Substitutions in a minibinder against shikimate kinase

The target is shikimate kinase from Bacilli: MGAGKTTVGEILSELTALPQIDIDSEIIAEQGCPVSDIFEQKGEQGFRDLEHQKLKEVLQKKAIISTGGGIVLRPENREVLKSFSPVIYLKTDPAIFLERLEGDTTRPLVQEKTPAEIRAIFEPRIQLYEETADFIIETDELNQAEVAAAILKVLAEQ

The starting binder is: MIIIIDPFDSNERDIADLMKIIVKSTLKKKGYDLDVEPFRRPPGKFPIIVRYNGKEYIIRNGDDLEFILEKIK

A model of the two together, with the target as the first chain:
């Protein structure tokens, strides 16, 4: 499994006494339907518009904000994120993640690719994460509690 | 406030975004920069739609992707 941003966010929320907000969950609650229905009704662009608006809304709050990887696709989101601190990128090797993701439809699509080929596929997206974030936490050898501790450690060192 | 970006989570939406990246990269390597987006949610799935020549092709697995690659040859 990946770094588990929801569980890391829960641990951080308990340790900091800040509430946890997940952007997708907020959009789902406001729209009254799952993300897949939003995509069906409004397309991916419609979802990205809602995602952008929600990001701007949550900047008004003191919270642990969790977001998915698609947040960096919109340049306006990257500008908002760069103007804010701290933004933490939980970095997982895509080849390791996809290898561990059993029973998923993505595995047949990558089965004949080397780890290097898989990393090259994701490199353009990884560059967006790295340019947007203030801190990068390498997670492949860390459990969720260790990831949360690493985040708090880098924040304390500022 | 702390903002956490975790693109490699196992939830269905993040997995669909990863599938989109893989499919789009595969098509682009063959010289095609086609419209690819997550579109439907059949039970247990978050399929990708590829649009080519006014038609929509649903990509659920590697076999579907191979089919579209043969069509755009």
């Amino acid at each position: 499994m990946g770094a588990g941003k929801t569980t890391v966010g829960e641990i951080l929320s308990e340790l900091t006494a800040l509430p946890q907000i997940d952007i997708d969950s907020e959009i789902i609650a406001e729209q009254g339907c799952p993300v897949s229905d939003i995509f069906e009704q409004k397309g991916e662009q419609g979802f990205r518009d809602l995602e952008h608006q929600k990001l701007k809304e949550v900047l008004q709050k003191k919270a642990i904000i969790s977001t998915g990887g698609g947040i960096v696709l919109r340049p306006e989101n990257r500008e908002v994120l760069k103007s804010f601190s701290p933004v933490i990128y939980l970095k997982t090797d895509p080849a390791i993640f996809l290898e561990r993701l059993e029973g998923d439809t993505t595995r047949p699509l990558v089965q004949e690719k080397t780890p290097a080929e898989i990393r090259a596929i994701f490199e353009p997206r990884i560059q967006l994460y790295e340019e947007t974030a203030d801190f990068i936490i390498e997670t492949d050898e860390l459990n969720q509690a260790e990831v949360a501790a690493a985040i708090l450690k880098v924040l304390a060192e500022q | 406030m702390i903002i956490i970006i975790d693109p490699f989570d196992s939830n269905e939406r993040d997995i669909a975004d990863l599938m989109k990246i893989i499919v789009k990269s595969t098509l682009k390597k063959k010289g095609y920069d086609l419209d690819v987006e997550p579109f439907r949610r059949p039970p247990g799935k978050f399929p990708i739609i590829v649009r080519y020549n006014g038609k929509e092709y649903i990509i659920r697995n590697g076999d579907d992707l191979e089919f579209i690659l043969e069509k755009i040859k």

All structures and changes in binding described here are computed predictions, untested by experiment.

Do phenylalanine in place of Ile5 and leucine in place of Asn61 hurt the binder? Its Ile5 pairs with a target strand and rests against target Ile71, Val87 and Tyr129, while Asn61 grazes target Leu109.

Prediction: Yes, binding suffers. No reliable pose emerges, so crowding by the larger ring is only a guess.

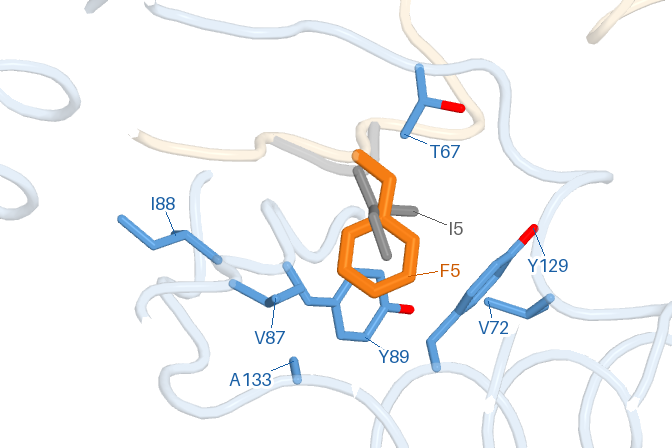
Phenylalanine (orange) in place of binder Ile5 (gray), with target residues including Val87 and Tyr129 in blue. The close-ups each come from a single predicted structure, whose polar contacts are dashed; some don't hold up in repeat predictions, and the text doesn't count them.

Do histidine in place of Asn11 and valine in place of Glu37 compromise binding relative to the current lead, still the starting design? Binder Asn11 brushes target Lys5, and Glu37 lies near the similarly charged target Glu44.

Prediction: No, the mutant roughly matches it. Both new residues make only glancing contact, and removing the like-charge pairing brings no evident net gain.

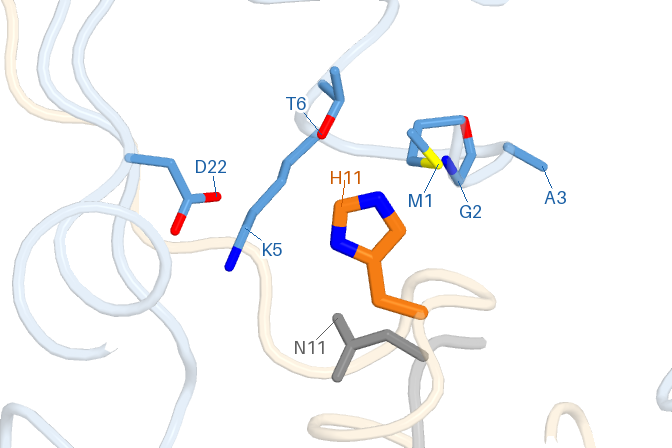
Histidine in place of binder Asn11, with target Gly2 and Lys5.

Do tyrosine in place of Asp14 and valine in place of Phe39 improve complementarity? Asp14, on the binder's first helix, skims target Lys5, Gly68 and Gly69; binder Phe39 has no lasting contact.

Prediction: No, binding is essentially unchanged. Tyrosine hydrogen-bonds to the backbone of target Gly68, but binder Phe46 leaves target Ser36, possibly offsetting this.

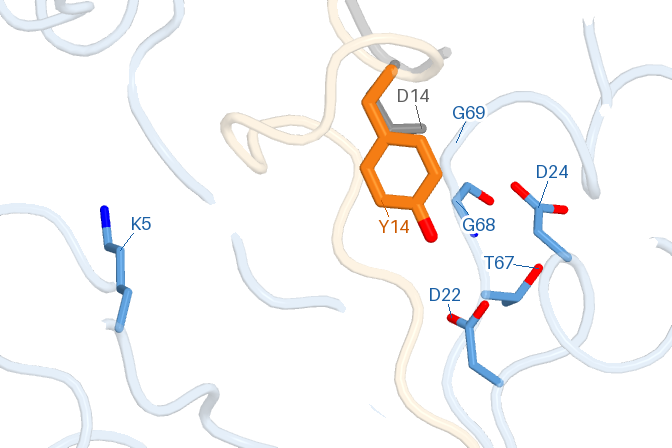
Tyrosine in place of binder Asp14, with target Lys5, Gly68 and Gly69.

Does the target get a stronger partner with glutamate in place of Pro7, alanine in place of Arg13, lysine in place of Met19 and serine in place of Pro38? Arg13 forms salt bridges with target Asp24 and Glu51, the prolines touch target aromatic rings, and Met19 meets target Leu109.

Prediction: No, a weaker one, so the starting design stays. The pose is uncertain, but losing salt bridges and nonpolar packing is a plausible cause.

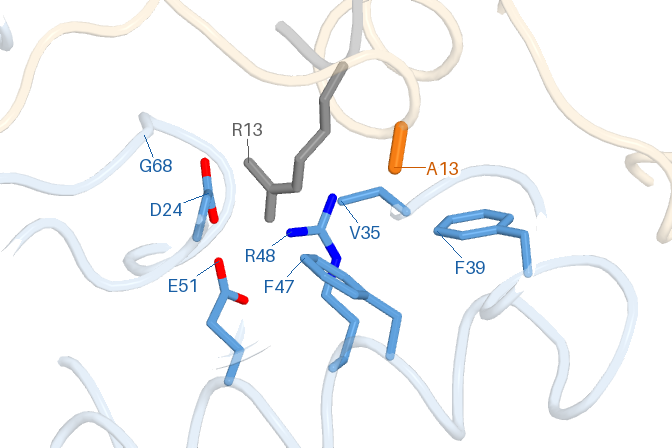
Alanine in place of binder Arg13, with target Asp24, Phe47 and Glu51.

Do glutamine in place of Met1 and asparagine in place of Leu18 hurt binding? The binder's Met1 lies against target Leu59, Ile65 and Phe84, and its helical Leu18 against target Phe97 and Phe122.

Prediction: No, they help, and this mutant becomes the current lead. Glutamine meets target Lys62, Ala63 and Phe84, while asparagine keeps both aromatic neighbors. Added packing by binder Ile2 and Ile4 may contribute, but neither substitution can be credited alone.

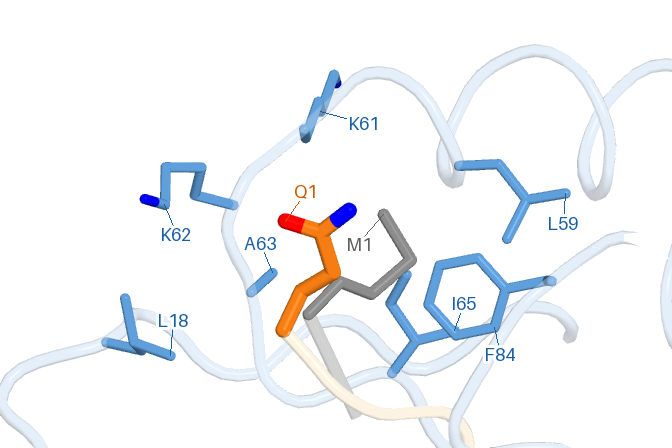
Glutamine in place of binder Met1, with target Lys62, Ala63 and Phe84.

Is binding compromised by serine in place of Asp9, asparagine in place of Ser10, isoleucine in place of Pro38 and alanine in place of Arg40? In a binder loop, Asp9 forms a salt bridge with target Lys5 and Ser10 hydrogen-bonds to target Gly69. The other two now make little or no contact.

Prediction: No, it improves, and all four are kept. The new residues touch the target only lightly, so the benefit may be indirect: binder Arg13 regains target Phe47, and Met19 regains target Thr106.

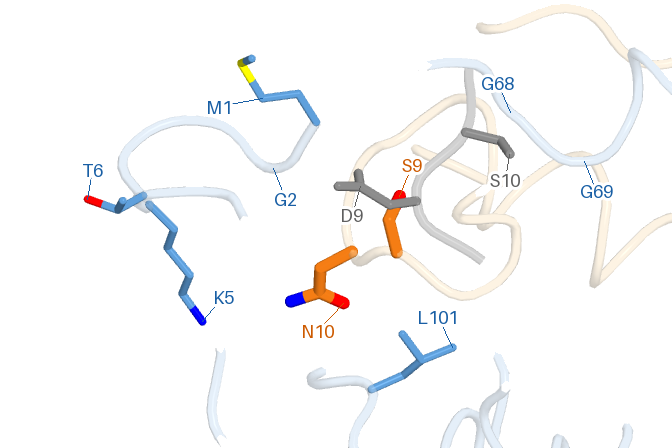
Serine and asparagine in place of binder Asp9 and Ser10, with target Lys5 and Gly69.

Do asparagine in place of Gly44, leucine in place of Phe46 and aspartate in place of Asn61 improve the fit? Binder Gly44 has no stable partner, Phe46 leans on target Leu109, and Asn61 grazes target Thr105.

Prediction: Yes, binding improves, and all three join the current lead. In the binder's loops, Asn44 hydrogen-bonds to target Asp24 and Asp61 forms a salt bridge with target Arg107. These polar links may outweigh the packing lost at position 46.

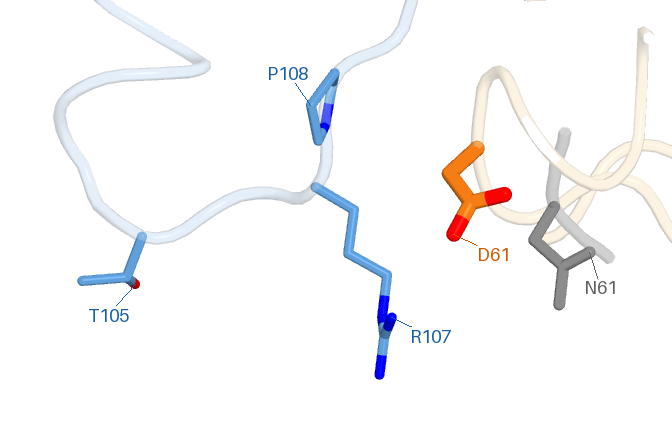
Aspartate in place of binder Asn61, with target Thr105, Arg107 and Pro108.

Is the binder a stronger partner with leucine in place of Ile5, methionine in place of Arg13, leucine in place of Ile22 and serine in place of Asn44? Arg13 now pairs with target Asp22 and Asp24, and Asn44 bonds to the latter. Ile5 touches target Val87 and Tyr129, and Ile22 target Leu98, Val110 and Phe122.

Prediction: No, a weaker one. Both leucines keep nonpolar neighbors and methionine finds target Val35, Phe39 and Phe47, but serine makes no steady contact. Packing probably fails to replace the bonds to the target's aspartates.

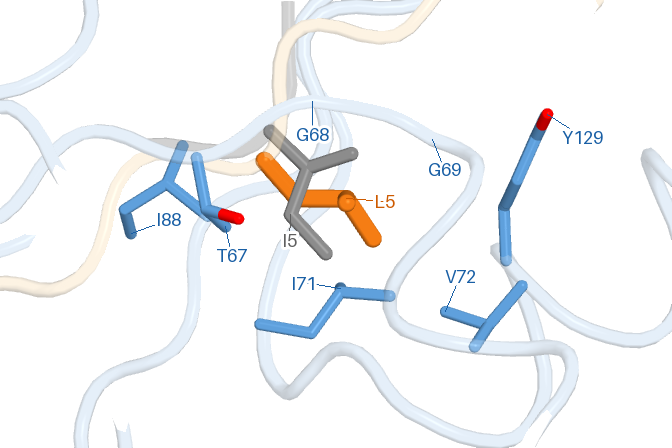
Leucine in place of binder Ile5, with target Val72, Ile88 and Tyr129.

Do lysine in place of Pro43 and serine in place of Glu56 hurt binding? Pro43, in a binder loop, sits against target Val35 and Phe39; Glu56 has no regular contact.

Prediction: Yes, they hurt it. Neither new residue engages the target, and binder Arg13 loses both aspartate salt bridges. The rigid proline may help hold this region in position.

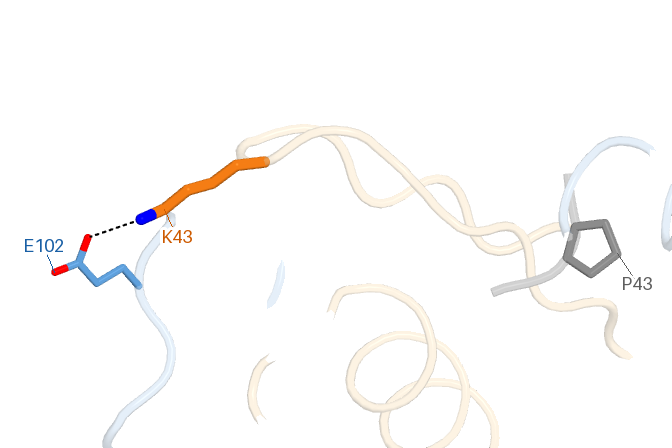
Lysine in place of binder Pro43, with target Glu102 and the earlier binder overlaid on the new pose.

Do asparagine in place of Asp6, alanine in place of Phe39 and lysine in place of Pro43 compromise the current lead? Binder Asp6 touches target Leu90, while binder Phe39 and Pro43 both meet the target's own Phe39.

Prediction: Yes, binding weakens. Asparagine adds a backbone hydrogen bond with target Thr67, but alanine and lysine lose contact. The lost nonpolar packing is a likely cost.

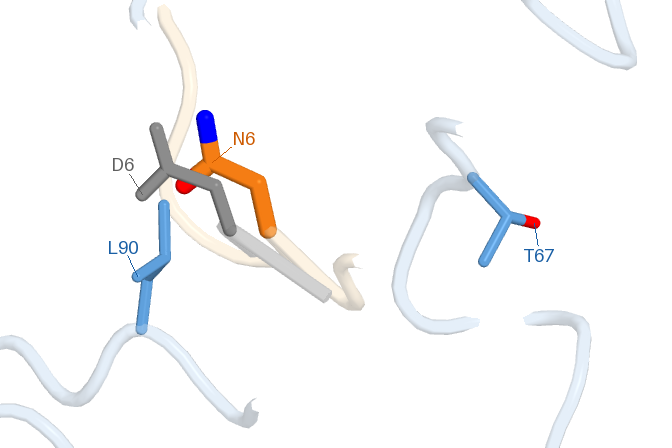
Asparagine in place of binder Asp6, with target Thr67 and Leu90.

Does complementarity improve with methionine in place of Gln1, histidine in place of Asn10, glutamate in place of Met19 and tyrosine in place of Asn44? Binder Gln1 hydrogen-bonds to the target backbone at Leu59 and Lys61, Asn10 lacks a partner, Met19 touches target Leu109, and Asn44 bonds to target Asp24.

Prediction: No, binding worsens greatly. Methionine still packs and histidine reaches target Phe97, but the hydrogen bonds from positions 1 and 44 vanish. Glutamate only skims target Leu109, and its charge probably suits that nonpolar neighbor poorly.

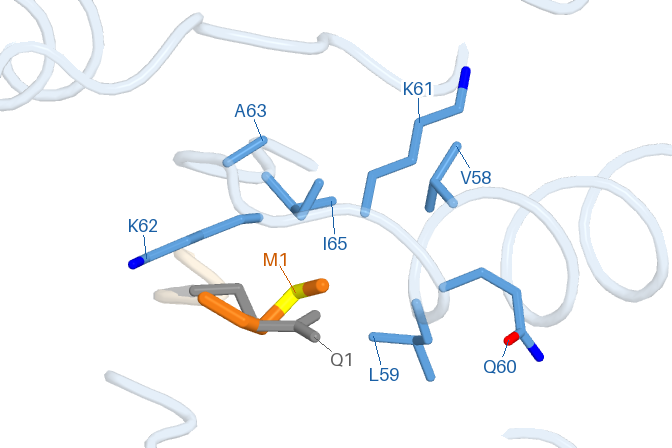
Methionine in place of binder Gln1, with target Leu59, Lys61 and Ile65.

Would glutamate in place of Arg13 and serine in place of Asp63 give the target a stronger partner? Binder Arg13 bridges target Asp22 and Asp24, and Asp63, on the second helix, hydrogen-bonds to target Gln111.

Prediction: No, a weaker one. Serine meets target Arg107, but glutamate disengages, probably repelled by the aspartates, and binder Asn44 loses its hydrogen bond.

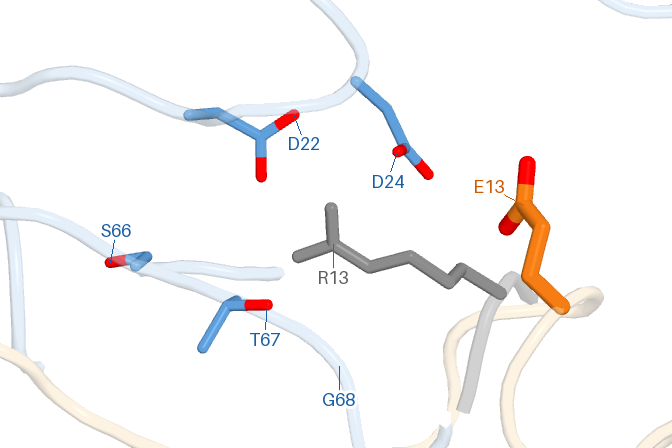
Glutamate in place of binder Arg13, with target Asp22 and Asp24.

Is binding hurt by tyrosine in place of Ile4, glycine in place of Arg13, threonine in place of Ile22 and leucine in place of Asp61? Ile4, on the binder's first strand, touches target Leu12, Ile88 and Leu90. Ile22 supplies nonpolar packing, and Arg13 and Asp61 supply salt bridges.

Prediction: Yes, severely, and the pose shifts. Tyrosine packs broadly and hydrogen-bonds to target Gly9, apparently too little to offset the missing salt bridges and threonine's faint contact.

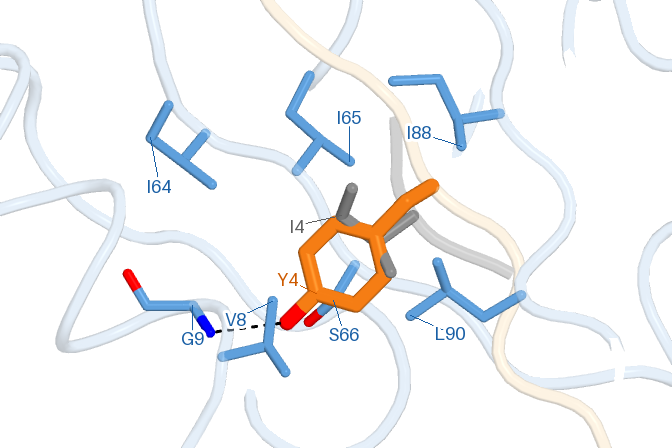
Tyrosine in place of binder Ile4, with target Val8, Gly9 and Leu90.

Do tryptophan in place of Ile3 and aspartate in place of Ile21 compromise binding? Binder Ile3 sits among target Leu59, Ile65, Leu81 and Val87, and helical Ile21 against target Ile121, Phe122 and Arg125.

Prediction: Yes, by a wide margin. Tryptophan reaches target Ile23 and Leu55, perhaps crowding the pocket. Aspartate leaves target Ile121 and pairs with target Arg125 as binder Asp17 loses that bridge, so the new charge may add little.

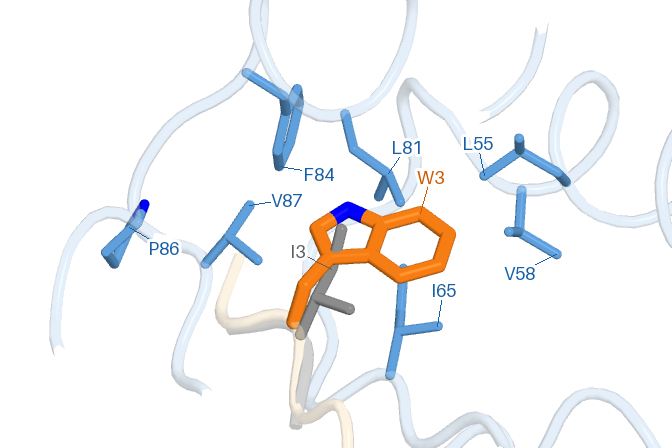
Tryptophan in place of binder Ile3, with target Leu55, Ile65 and Leu81.

Do histidine in place of Arg13 and leucine in place of Gly62 make a stronger partner? Binder Arg13 holds the two target aspartates, and Gly62 shares a backbone hydrogen bond with target Pro108.

Prediction: No, a weaker one. Histidine, shorter and mostly neutral, keeps only a hydrogen bond to target Asp24. Leucine meets target Glu102 without the backbone bond, so either loss could matter.

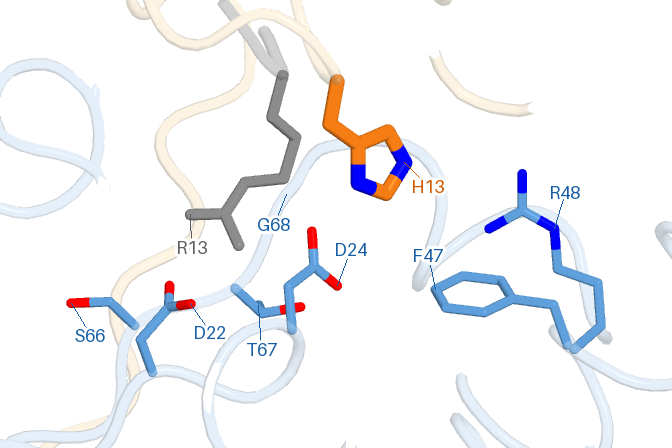
Histidine in place of binder Arg13, with target Asp22 and Asp24.

Do glutamate in place of Lys29 and glycine in place of Pro47 hurt binding? Neither Lys29, on the binder's first helix, nor Pro47, on its third strand, touches the target consistently.

Prediction: No, they help, and both are kept. Glutamate forms a salt bridge with target Lys113, a plausible source of the gain, though glycine could act indirectly without making contact.

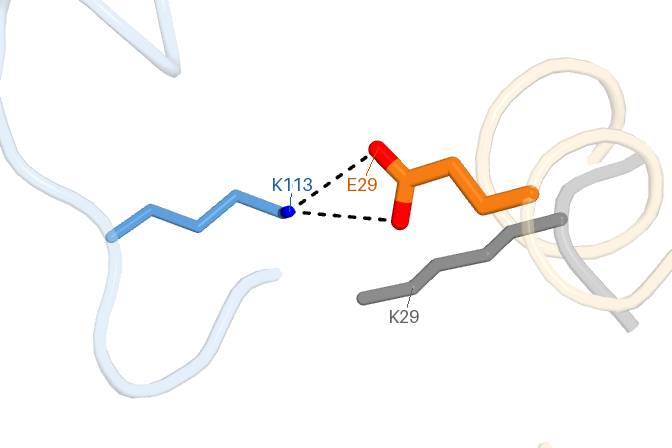
Glutamate in place of binder Lys29, with target Lys113.

This mutant is the best design overall, predicted to bind far better than the start and modelled with a confident interface: QIIIIDPFSNNERDIADNMKIIVKSTLKEKGYDLDVEIFARPPNKLGIIVRYNGKEYIIRDGDDLEFILEKIK

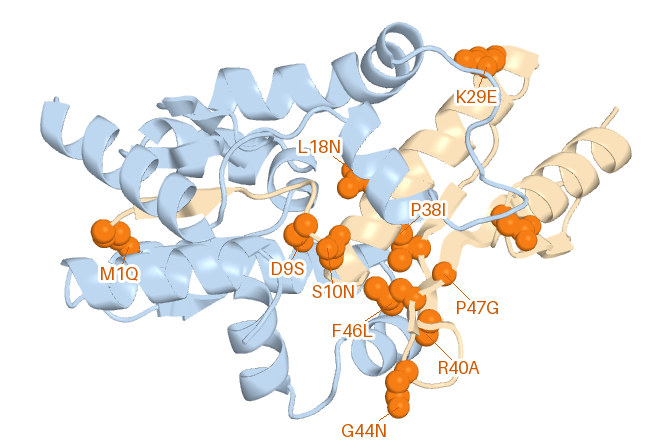
The final complex, with the target pale blue, the binder pale orange and side chains changed from the start as orange spheres.

The predictions favor a binder whose Ile2 to Ile5 stretch pairs its backbone with target strands around Ile65 and Ile88, with glutamine at position 1 bonding to the target backbone. They also favor nonpolar packing from binder Phe8, Met19, Ile21 and Ile22 across target Phe97, Leu109, Ile121 and Phe122, although asparagine is accommodated at position 18.

Around this core, the models favor matched charges: binder Arg13 toward target Asp24 and Glu51, and acidic side chains at position 17 for target Arg48 and Arg125 and at position 29 for target Lys113. Target Arg107 also draws acidic partners, binder Asp61 earlier and Asp63 and Glu66 in the final model.

The predictions argue against replacing binder Arg13, putting lysine in place of Pro43, placing aromatic rings at positions 3 to 5, or charging positions 19 and 21. Every mutant combines substitutions, so these preferences remain inferences.